# Designing an antibody against a DUF1330 protein

The target is a DUF1330 domain-containing protein from Bacteroidota. Its site is mostly helical, mixing hydrophobic and charged side chains.

Target sequence: MIYITQLIYVIAGQEEIFHQFEDIAIPTILKYNGRLTLRIRPTEESIIEKNIEKPYEIHLVEFNSQEDFDNFKQDEERKKFLHLKEKSIQSSILIQGTKL

Starting antibody Fv: VH: QVQLVESGGGVVRPGRSLRLSCAASGFTPYSPRSNWVRQAPGKGLEWVAYIRESSGPKYYRDSVKGRFTISRDDSKNTLYLQMNSLRTEDTAVYYCARKIIVLSSEDKDWRFMTVWGLGTTVTVSS VL: DIVMTQSPLSLSVTPGEPASISCRSSQSLDLADGLSFLDWYLQKPGHSPQLLIYLASKRASGVPDRFSGSGSGTEYTLKISRVEAEDVGVYYCMQNVQAQLTFGQGTKLEIK

A model of the two together, with the target as the first chain:
Amino acid sequence: MIYITQLIYVIAGQEEIFHQFEDIAIPTILKYNGRLTLRIRPTEESIIEKNIEKPYEIHLVEFNSQEDFDNFKQDEERKKFLHLKEKSIQSSILIQGTKL
Amino acid sequence: QVQLVESGGGVVRPGRSLRLSCAASGFTPYSPRSNWVRQAPGKGLEWVAYIRESSGPKYYRDSVKGRFTISRDDSKNTLYLQMNSLRTEDTAVYYCARKIIVLSSEDKDWRFMTVWGLGTTVTVSS
Amino acid sequence: DIVMTQSPLSLSVTPGEPASISCRSSQSLDLADGLSFLDWYLQKPGHSPQLLIYLASKRASGVPDRFSGSGSGTEYTLKISRVEAEDVGVYYCMQNVQAQLTFGQGTKLEIK
């Protein structure tokens, strides 16, 4: 079991394009034995303390194995939409780990 | 497969309120987009409001901003439209429309399906 | 807002003959090569709209192959190779690039 945490920073004004990418990427997670376990859009009111810029969204994702995650990244239909990611995501922080 | 049923329409006087509901039944795969669309008698389709997730941004056509509120309750598979300060120009059939995205194994392509409800009639007259 | 303009606004067609409907947008609906966010709908008399074509050219489930869509950028076309009696209704194009969705004015198709 591997755990993915992603903090996503979206280019101002490109939020709808980012959501169009999510329309493809989120269902693709299920195809490869993954689960989107948490999806948060932080608000200023929800932040108690911060020393980084507020991300647009935070995703928690689980995959049963590294192979499943690697296959997810290589999905051909998802690859057709990667240009939407490039047009909309300013940057992201991706953390991969295992549960202790 | 997925079926959408609107309710809450009726005949009301100007200035009153109505709440429309749109219940989904059947298999409901990932459904990232939900809309209200209306059609005045003898006129074309007109988008009213849009929401992606229950806590996310809500978008409205200018003529309804401040009066209408879209919301969704994913635990009940239901979309809502709260319509306040109704005007005669709000008279229309109101449809809910939800976008469904699935990967088809047959053609190995994304299938974007939009499911429309049957509509509910709102009449605002004095 | 992206303005969608359809032409013609009405068609009268002899059964078995082809029909063509155009849709123009005020800005490109392409988010990348081969990805045009343009849908076509048919609203039959007394019914709610039904999806015919998505991503400019892909037929929705259950839609006959006599319906086809084409185009990119700001110009799109819906073609019906052989019009049948059940094709009567109003056809709409719609963009879904922006959150604020917009429709064309509609094209009423009638049988001569």
């Amino acid at each position: 079991m591997i755990y993915i945490t992603q903090l996503i920073y979206v280019i101002a004004g490109q939020e709808e394009i980012f959501h169009q990418f999510e329309d493809i990427a989120i269902p693709t997670i299920l195809k490869y034995n993954g689960r989107l376990t948490l999806r948060i859009r932080p608000t200023e009111e929800s932040i108690i303390e911060k020393n980084i810029e507020k991300p647009y969204e935070i995703h928690l994702v689980e995959f049963n194995s590294q192979e499943d995650f690697d296959n997810f990244k290589q999905d051909e239909e998802r690859k057709k939409f990667l240009h939407l990611k490039e047009k909309s995501i300013q940057s992201s922080i991706l953390i991969q780990g295992t549960k202790l | 497969q997925v079926q959408l049923v609107e309710s809450g329409g009726g005949v009301v006087r100007p200035g009153r309120s109505l709440r429309l509901s749109c219940a989904a039944s059947g298999f409901t795969p990932y459904s990232p987009r939900s809309n209200w669309v209306r059609q005045a008698p003898g006129k074309g389709l007109e988008w009213v409001a849009y929401i992606r997730e229950s806590s996310g941004p809500k978008y409205y056509r200018d003529s309804v901003k401040g009066r209408f509120t879209i919301s969704r309750d994913d635990s009940k598979n239901t979309l809502y439209l709260q319509m306040n300060s109704l005007r005669t120009e709000d008279t229309a059939v109101y449809y809910c429309a939800r976008k469904i995205i699935v990967l088809s194994s047959e053609d190995k392509d994304w299938r974007f399906m939009t499911v429309w409800g049957l509509g509910t009639t709102v009449t605002v007259s004095s | 807002d992206i303005v969608m303009t359809q032409s013609p606004l009405s068609l009268s067609v002899t059964p078995g003959e082809p029909a063509s409907i155009s849709c123009r947008s005020s800005q490109s609906l392409d988010l990348a090569d081969g990805l045009s966010f343009l849908d076509w709908y048919l609203q039959k008399p007394g019914h709610s709209p039904q999806l015919l074509i998505y991503l400019a050219s892909k037929r929705a489930s259950g839609v006959p192959d006599r319906f086809s869509g084409s185009g990119s950028g700001t110009e799109y076309t819906l073609k019906i190779s052989r019009v049948e009696a059940e094709d009567v209704g109003v056809y709409y194009c719609m963009q879904n690039v922006q959150a604020q969705l917009t429709f064309g004015q509609g094209t009423k198709l009638e049988i001569k």

H: and L: mark the binder's heavy and light chains, each numbered sequentially; target residues have no prefix. All structures and outcomes are computed, so they are plausible estimates rather than measurements. Each step modifies the incumbent, the best design so far.

## Step 1: I to N at position H:101, L to Y at position L:31

What happens when two aliphatic residues gain polar groups?

Prediction: Computed binding goes down. Originally H:I101 rests against D23 and L:L31 against L84. The variant cannot be placed reliably, and the start remains the incumbent.

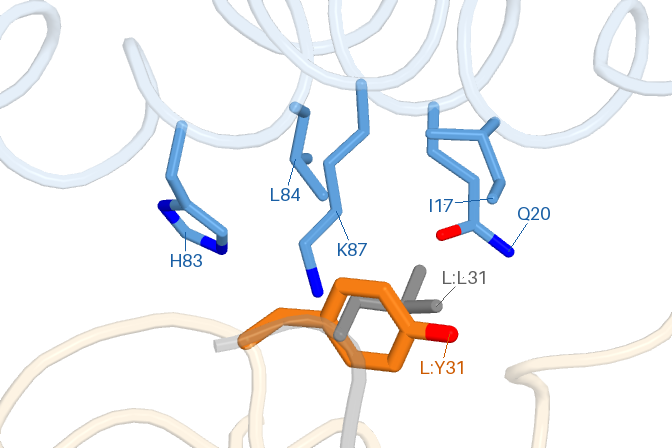
L to Y at position L:31, old side chain gray and new orange, with target residues including H83 and L84 blue. Here and below, any dashes link polar atoms that lie close in one sampled model; some don't hold up in repeat predictions, and the text doesn't count them.

## Step 2: R to L at position H:33, D to R at position H:109

Does removing one charge and reversing another help?

Prediction: Predicted binding is improved, and both changes stay. H:109 trades a like-charge neighbour, E77, for another, K80, while H:33 stops grazing E16 and D23. L:L31 gains a backbone hydrogen bond to H83, though H:Y50 leaves E16 and L:F37 leaves Q20. These mixed effects single out no cause.

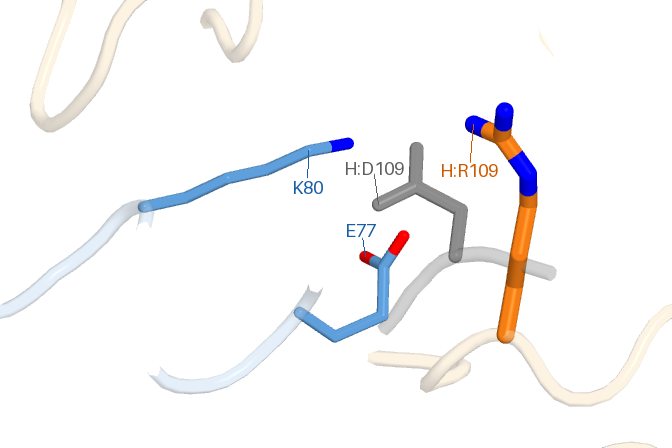
D to R at position H:109, with E77 and K80.

## Step 3: Y to D at position H:30, I to L at position H:101

How do an acid and a reshaped hydrophobe fare?

Prediction: The modelled interaction gets much weaker, with no dependable pose. Aspartate probably cannot replace the ring lying on nonpolar I26 and P27, though H:101 may also lose its fit against D23 and P27.

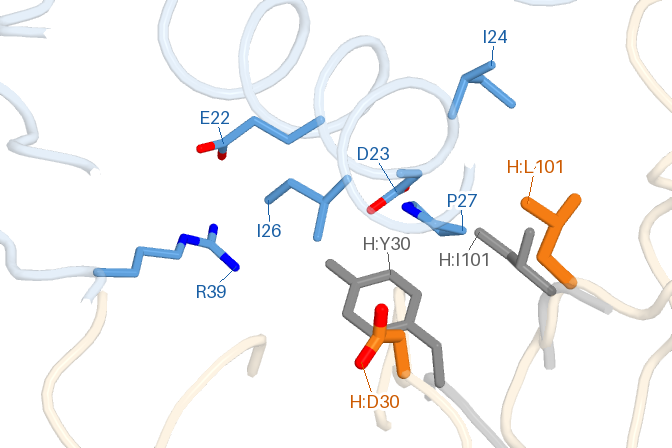
Y to D at position H:30 and I to L at position H:101, with D23, I26 and P27.

## Step 4: S to N at position H:31

Does a larger polar residue in CDR-H1 matter?

Prediction: Computed binding goes up, and the change is kept. Neither residue touches the target consistently. H:R109 now lies against E77, so the benefit may be indirect.

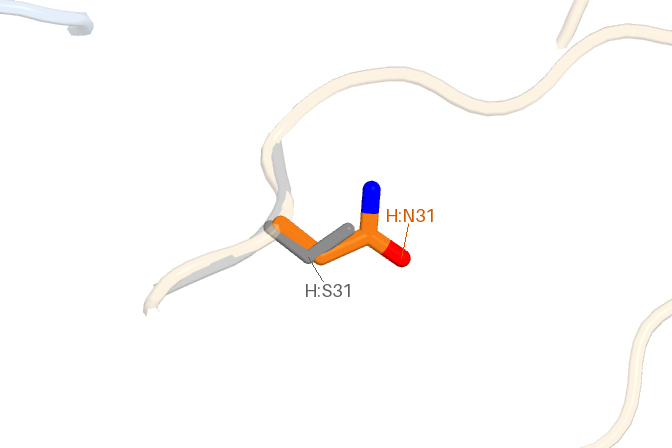
S to N at position H:31, with no target residue close enough to draw.

## Step 5: W to H at position H:110, V to Y at position L:97

What if CDR-H3 loses bulk and CDR-L3 gains it?

Prediction: This is a poorer predicted binder. Histidine retains P27 and hydrogen-bonds to T28 and the I24 backbone, while L:97 keeps its backbone bond to Q20. Lost packing, of H:110 on T28 and L:A32 on K80, may outweigh the new bonds.

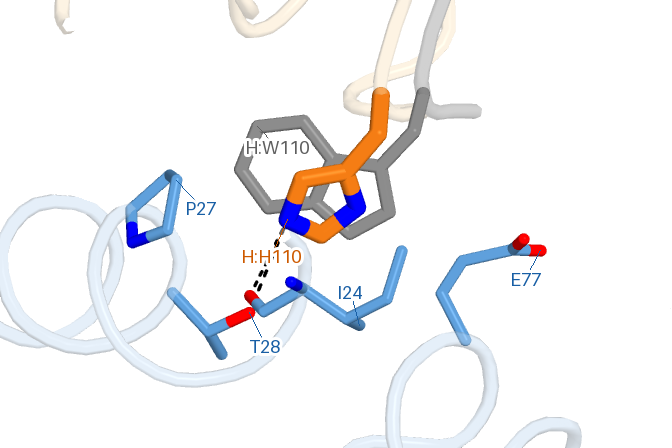
W to H at position H:110, with I24, P27 and T28.

## Step 6: G to R at position H:56, P to A at position H:57, V to I at position L:97

What comes of altering CDR-H2 and CDR-L3 together?

Prediction: Predicted binding is greatly reduced, and placement is uncertain. The incumbent's glycine and proline only brush the target but may shape their loop. L:V97 makes a backbone bond to Q20, which isoleucine could in principle keep.

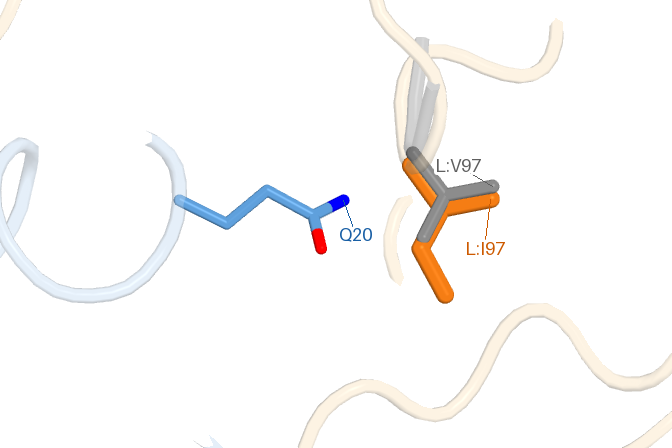
V to I at position L:97, with Q20.

## Step 7: Y to L at position H:50, L to Y at position H:103

Can tyrosine and leucine trade places?

Prediction: Computed binding goes down sharply, leaving no trustworthy pose. H:Y50 merely grazes E16 and H:L103 has no consistent partner, so the contacts do not explain this.

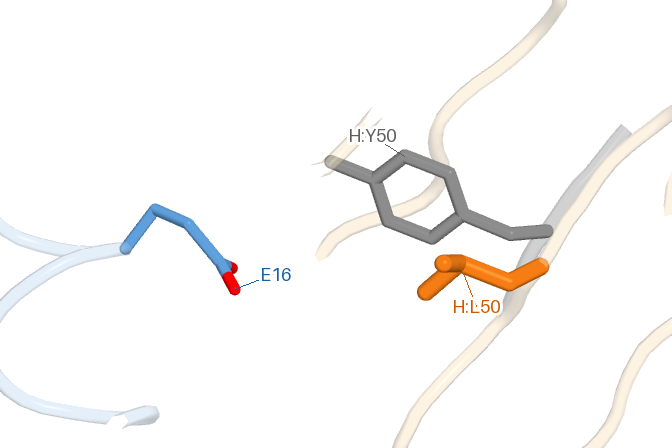
Y to L at position H:50, with E16.

## Step 8: Y to R at position H:30, E to Y at position H:53, L to Y at position L:31

How do an arginine and two new rings perform?

Prediction: This is a far poorer predicted binder, with no settled placement. Tyrosine cannot make H:E53's salt bridges to R39 and R41. Packing by H:Y30 on I26 and P27, and L:L31 on F81 and L84, may suffer too.

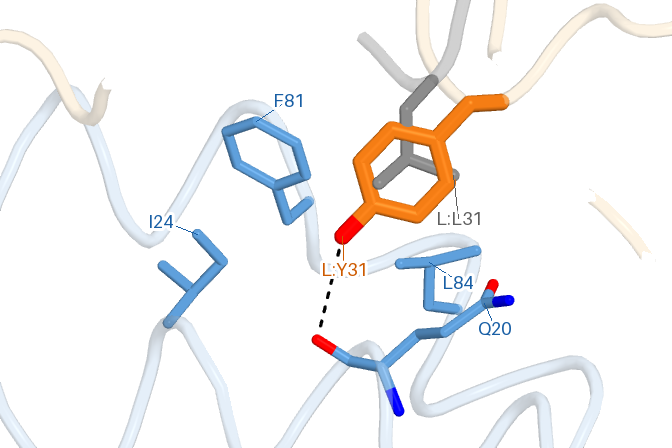
L to Y at position L:31, with F81 and L84.

## Step 9: S to V at position H:55, I to V at position H:101

What do two valines do?

Prediction: Predicted binding is essentially unchanged, so the incumbent stays. H:55 remains unengaged, and the shorter H:V101 holds P27 but loses D23. New packing by H:Y30 on D23 and H:E53 on R39 may compensate.

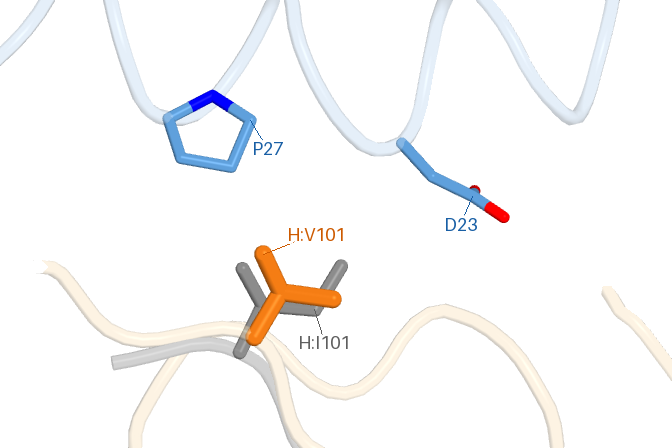
I to V at position H:101, with D23 and P27.

## Step 10: S to T at position H:55, R to W at position H:109, L to G at position L:31

What if bulk shifts toward the heavy chain?

Prediction: The modelled interaction gets far weaker, and no clear pose emerges. Glycine lacks a side chain to cover F81 and L84, and tryptophan may suit charged E77 and K80 poorly. H:S55 has no regular contact to lose.

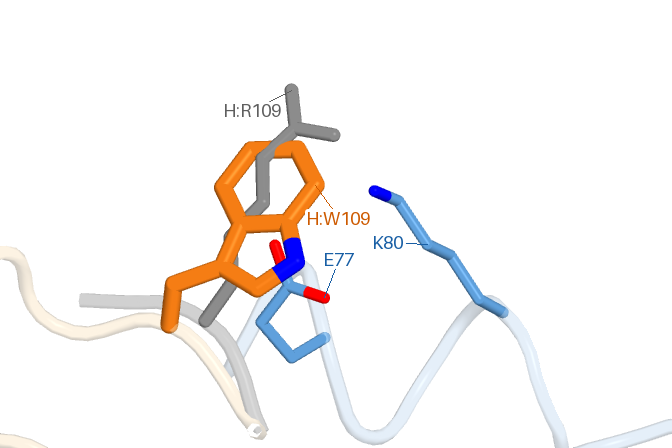
R to W at position H:109, with E77 and K80.

## Step 11: F to I at position H:112, L to K at position L:31

Do a smaller hydrophobe and an added charge suit the site?

Prediction: Predicted binding is reduced. H:I112 still meets I24, but L:K31 abandons F81, H83 and L84, only skimming I17, and L:A32 loses K80. Charge at a hydrophobic patch seems the likelier cause.

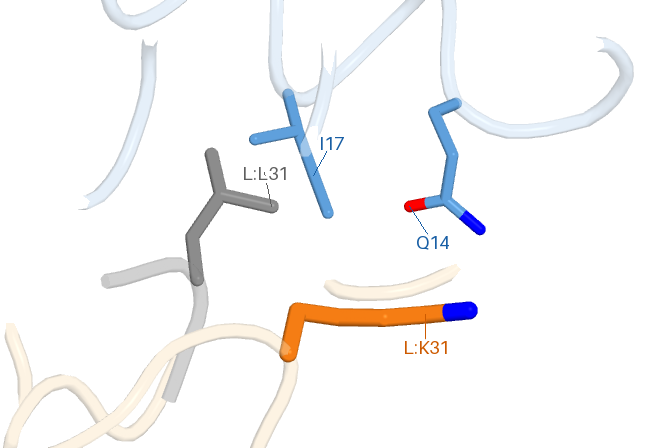
L to K at position L:31, the old binder overlaid on the new pose, with Q14 and I17.

## Step 12: L to T at position L:31, L to D at position L:35

How does a more polar CDR-L1 behave?

Prediction: Computed binding goes down steeply, without a reliable pose. Both leucines lie against F81, whose ring probably offers polar replacements little in return for shedding water.

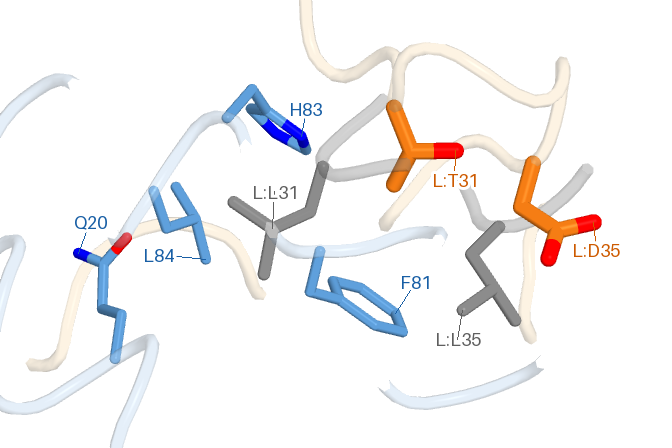
L to T at position L:31 and L to D at position L:35, with F81 and L84.

## Step 13: P to A at position H:32, L to K at position L:31

What about pairing that lysine with alanine in CDR-H1?

Prediction: The result is a much poorer predicted binder of uncertain placement. Losing the rigid proline against D23 may compound the loss of leucine from F81 and L84.

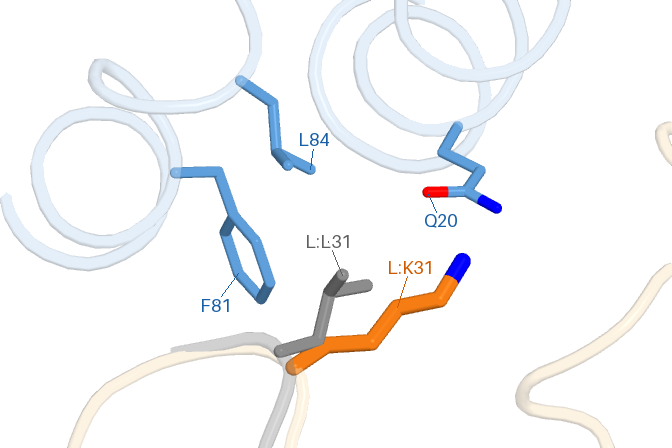
L to K at position L:31, with Q20, F81 and L84.

## Step 14: E to D at position H:53, K to N at position H:108, W to L at position H:110

What follows from shrinking three side chains?

Prediction: The modelled interaction gets stronger, and all three carry forward. H:D53 keeps the bridges to R39 and R41 while, in this pose, avoiding acidic E57. Where lysine hardly reaches K31, H:N108 packs and forms a backbone hydrogen bond, perhaps freed from repulsion. H:L110 retains P27 and trades T28 for I24 and E77, with a backbone bond to E77. The credit cannot be divided.

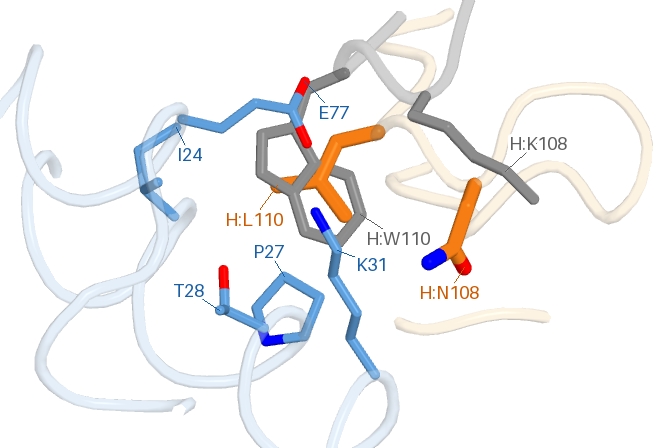
W to L at position H:110 and K to N at position H:108, with I24, P27, K31 and E77.

## Step 15: L to H at position L:31, V to D at position L:97

Do ionizable residues suit these light-chain positions?

Prediction: Predicted binding is sharply reduced. Histidine keeps L84 but loses F81 and the H83 bond. The backbone bond from L:97 to Q20 survives, yet H:K99 loses its salt bridge to D23, suggesting a wider disturbance.

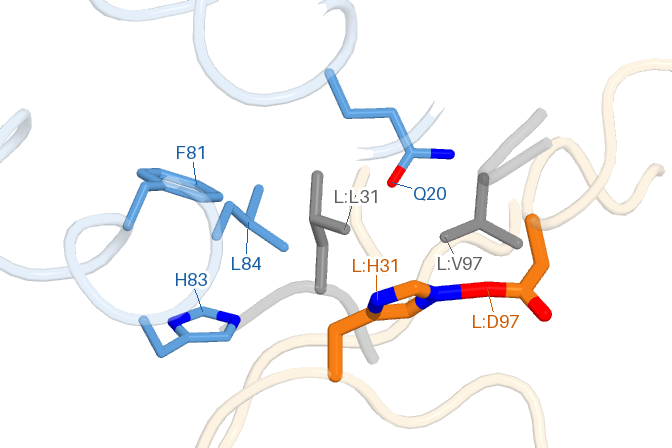
L to H at position L:31 and V to D at position L:97, with Q20, F81 and L84.

## Step 16: P to T at position H:57

What does threonine do in CDR-H2?

Prediction: Computed binding goes down a long way. Proline only skims H19 and R41, but without it H:D53 and H:K99 lose their salt bridges. New hydrogen bonds from H:Y30 to R39 and H:S54 to H19 and R41 apparently cannot compensate. Proline probably holds the loop in shape.

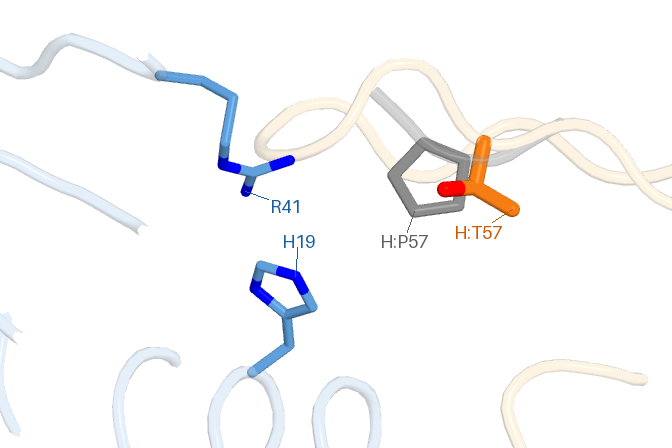
P to T at position H:57, with H19 and R41.

## Step 17: S to V at position H:55, N to R at position H:108

How do valine and arginine fare together?

Prediction: This is a better predicted binder and the new incumbent. H:R108 preserves asparagine's K31 contacts and adds a hydrogen bond to that residue's backbone, plausibly through longer reach. H:55 still only grazes R41, but H:G56 gains a backbone bond to it. Either change could be responsible.

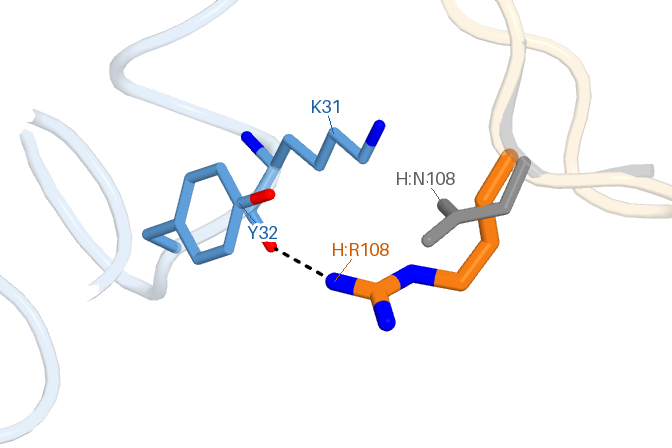
N to R at position H:108, with K31 and Y32.

## Step 18: Y to G at position H:30, F to Y at position H:112, L to R at position L:101

What if a ring goes while a hydroxyl and a charge arrive?

Prediction: The modelled interaction gets much weaker. H:G30 releases I26 and P27, H:Y112 loosens from I24, and salt bridges to R39 and D23 vanish. These losses seem to outweigh the gains, including a bridge from previously unengaged L:101 to E16.

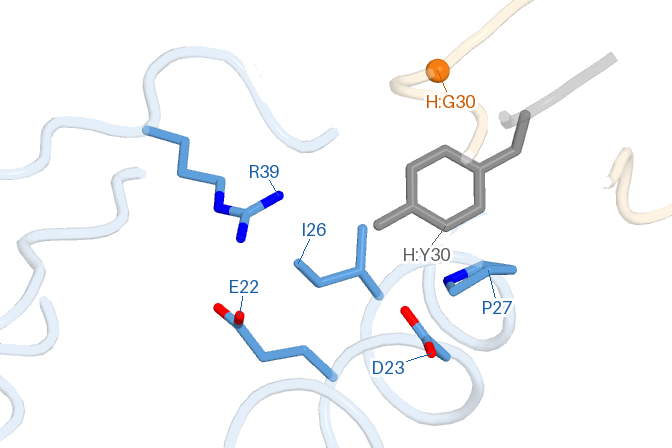
Y to G at position H:30, with I26 and P27.

## What does this target want from a binder?

The best design comes from step 17 and builds on steps 2, 4 and 14. It is a far better predicted binder than the start, with an interface modelled at moderate confidence.

Final sequence: VH: QVQLVESGGGVVRPGRSLRLSCAASGFTPYNPLSNWVRQAPGKGLEWVAYIRDSVGPKYYRDSVKGRFTISRDDSKNTLYLQMNSLRTEDTAVYYCARKIIVLSSEDRRLRFMTVWGLGTTVTVSS VL: DIVMTQSPLSLSVTPGEPASISCRSSQSLDLADGLSFLDWYLQKPGHSPQLLIYLASKRASGVPDRFSGSGSGTEYTLKISRVEAEDVGVYYCMQNVQAQLTFGQGTKLEIK

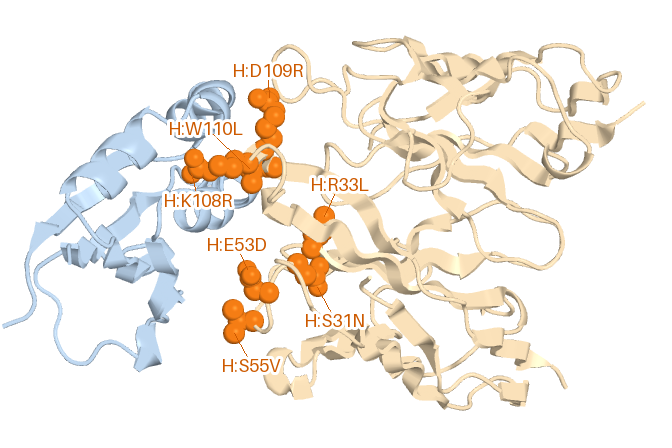
The final complex, target pale blue and binder pale orange, with side chains that differ from the start as orange spheres.

The predictions favor hydrophobic cover for the helices: H:Y30 on I26 and P27, aliphatic H:I101 and H:L110 on P27, H:F112 on I24, and L:L31 and L:L35 around F81. They also favor complementary charges, with H:D53 facing R39 and R41, H:R52 facing E16 and D23, and H:K99 facing D23. Backbone hydrogen bonds link H:R108 to K31 and L:V97 to Q20. Changes tested alone support proline at H:57 and asparagine at H:31, despite little direct contact when tested.

The predictions discourage putting polar residues or glycine on the hydrophobic patches, or sacrificing established salt bridges for new hydrogen bonds. Every variant replacing H:Y30 or L:L31 is a poorer predicted binder, although each carries other changes too.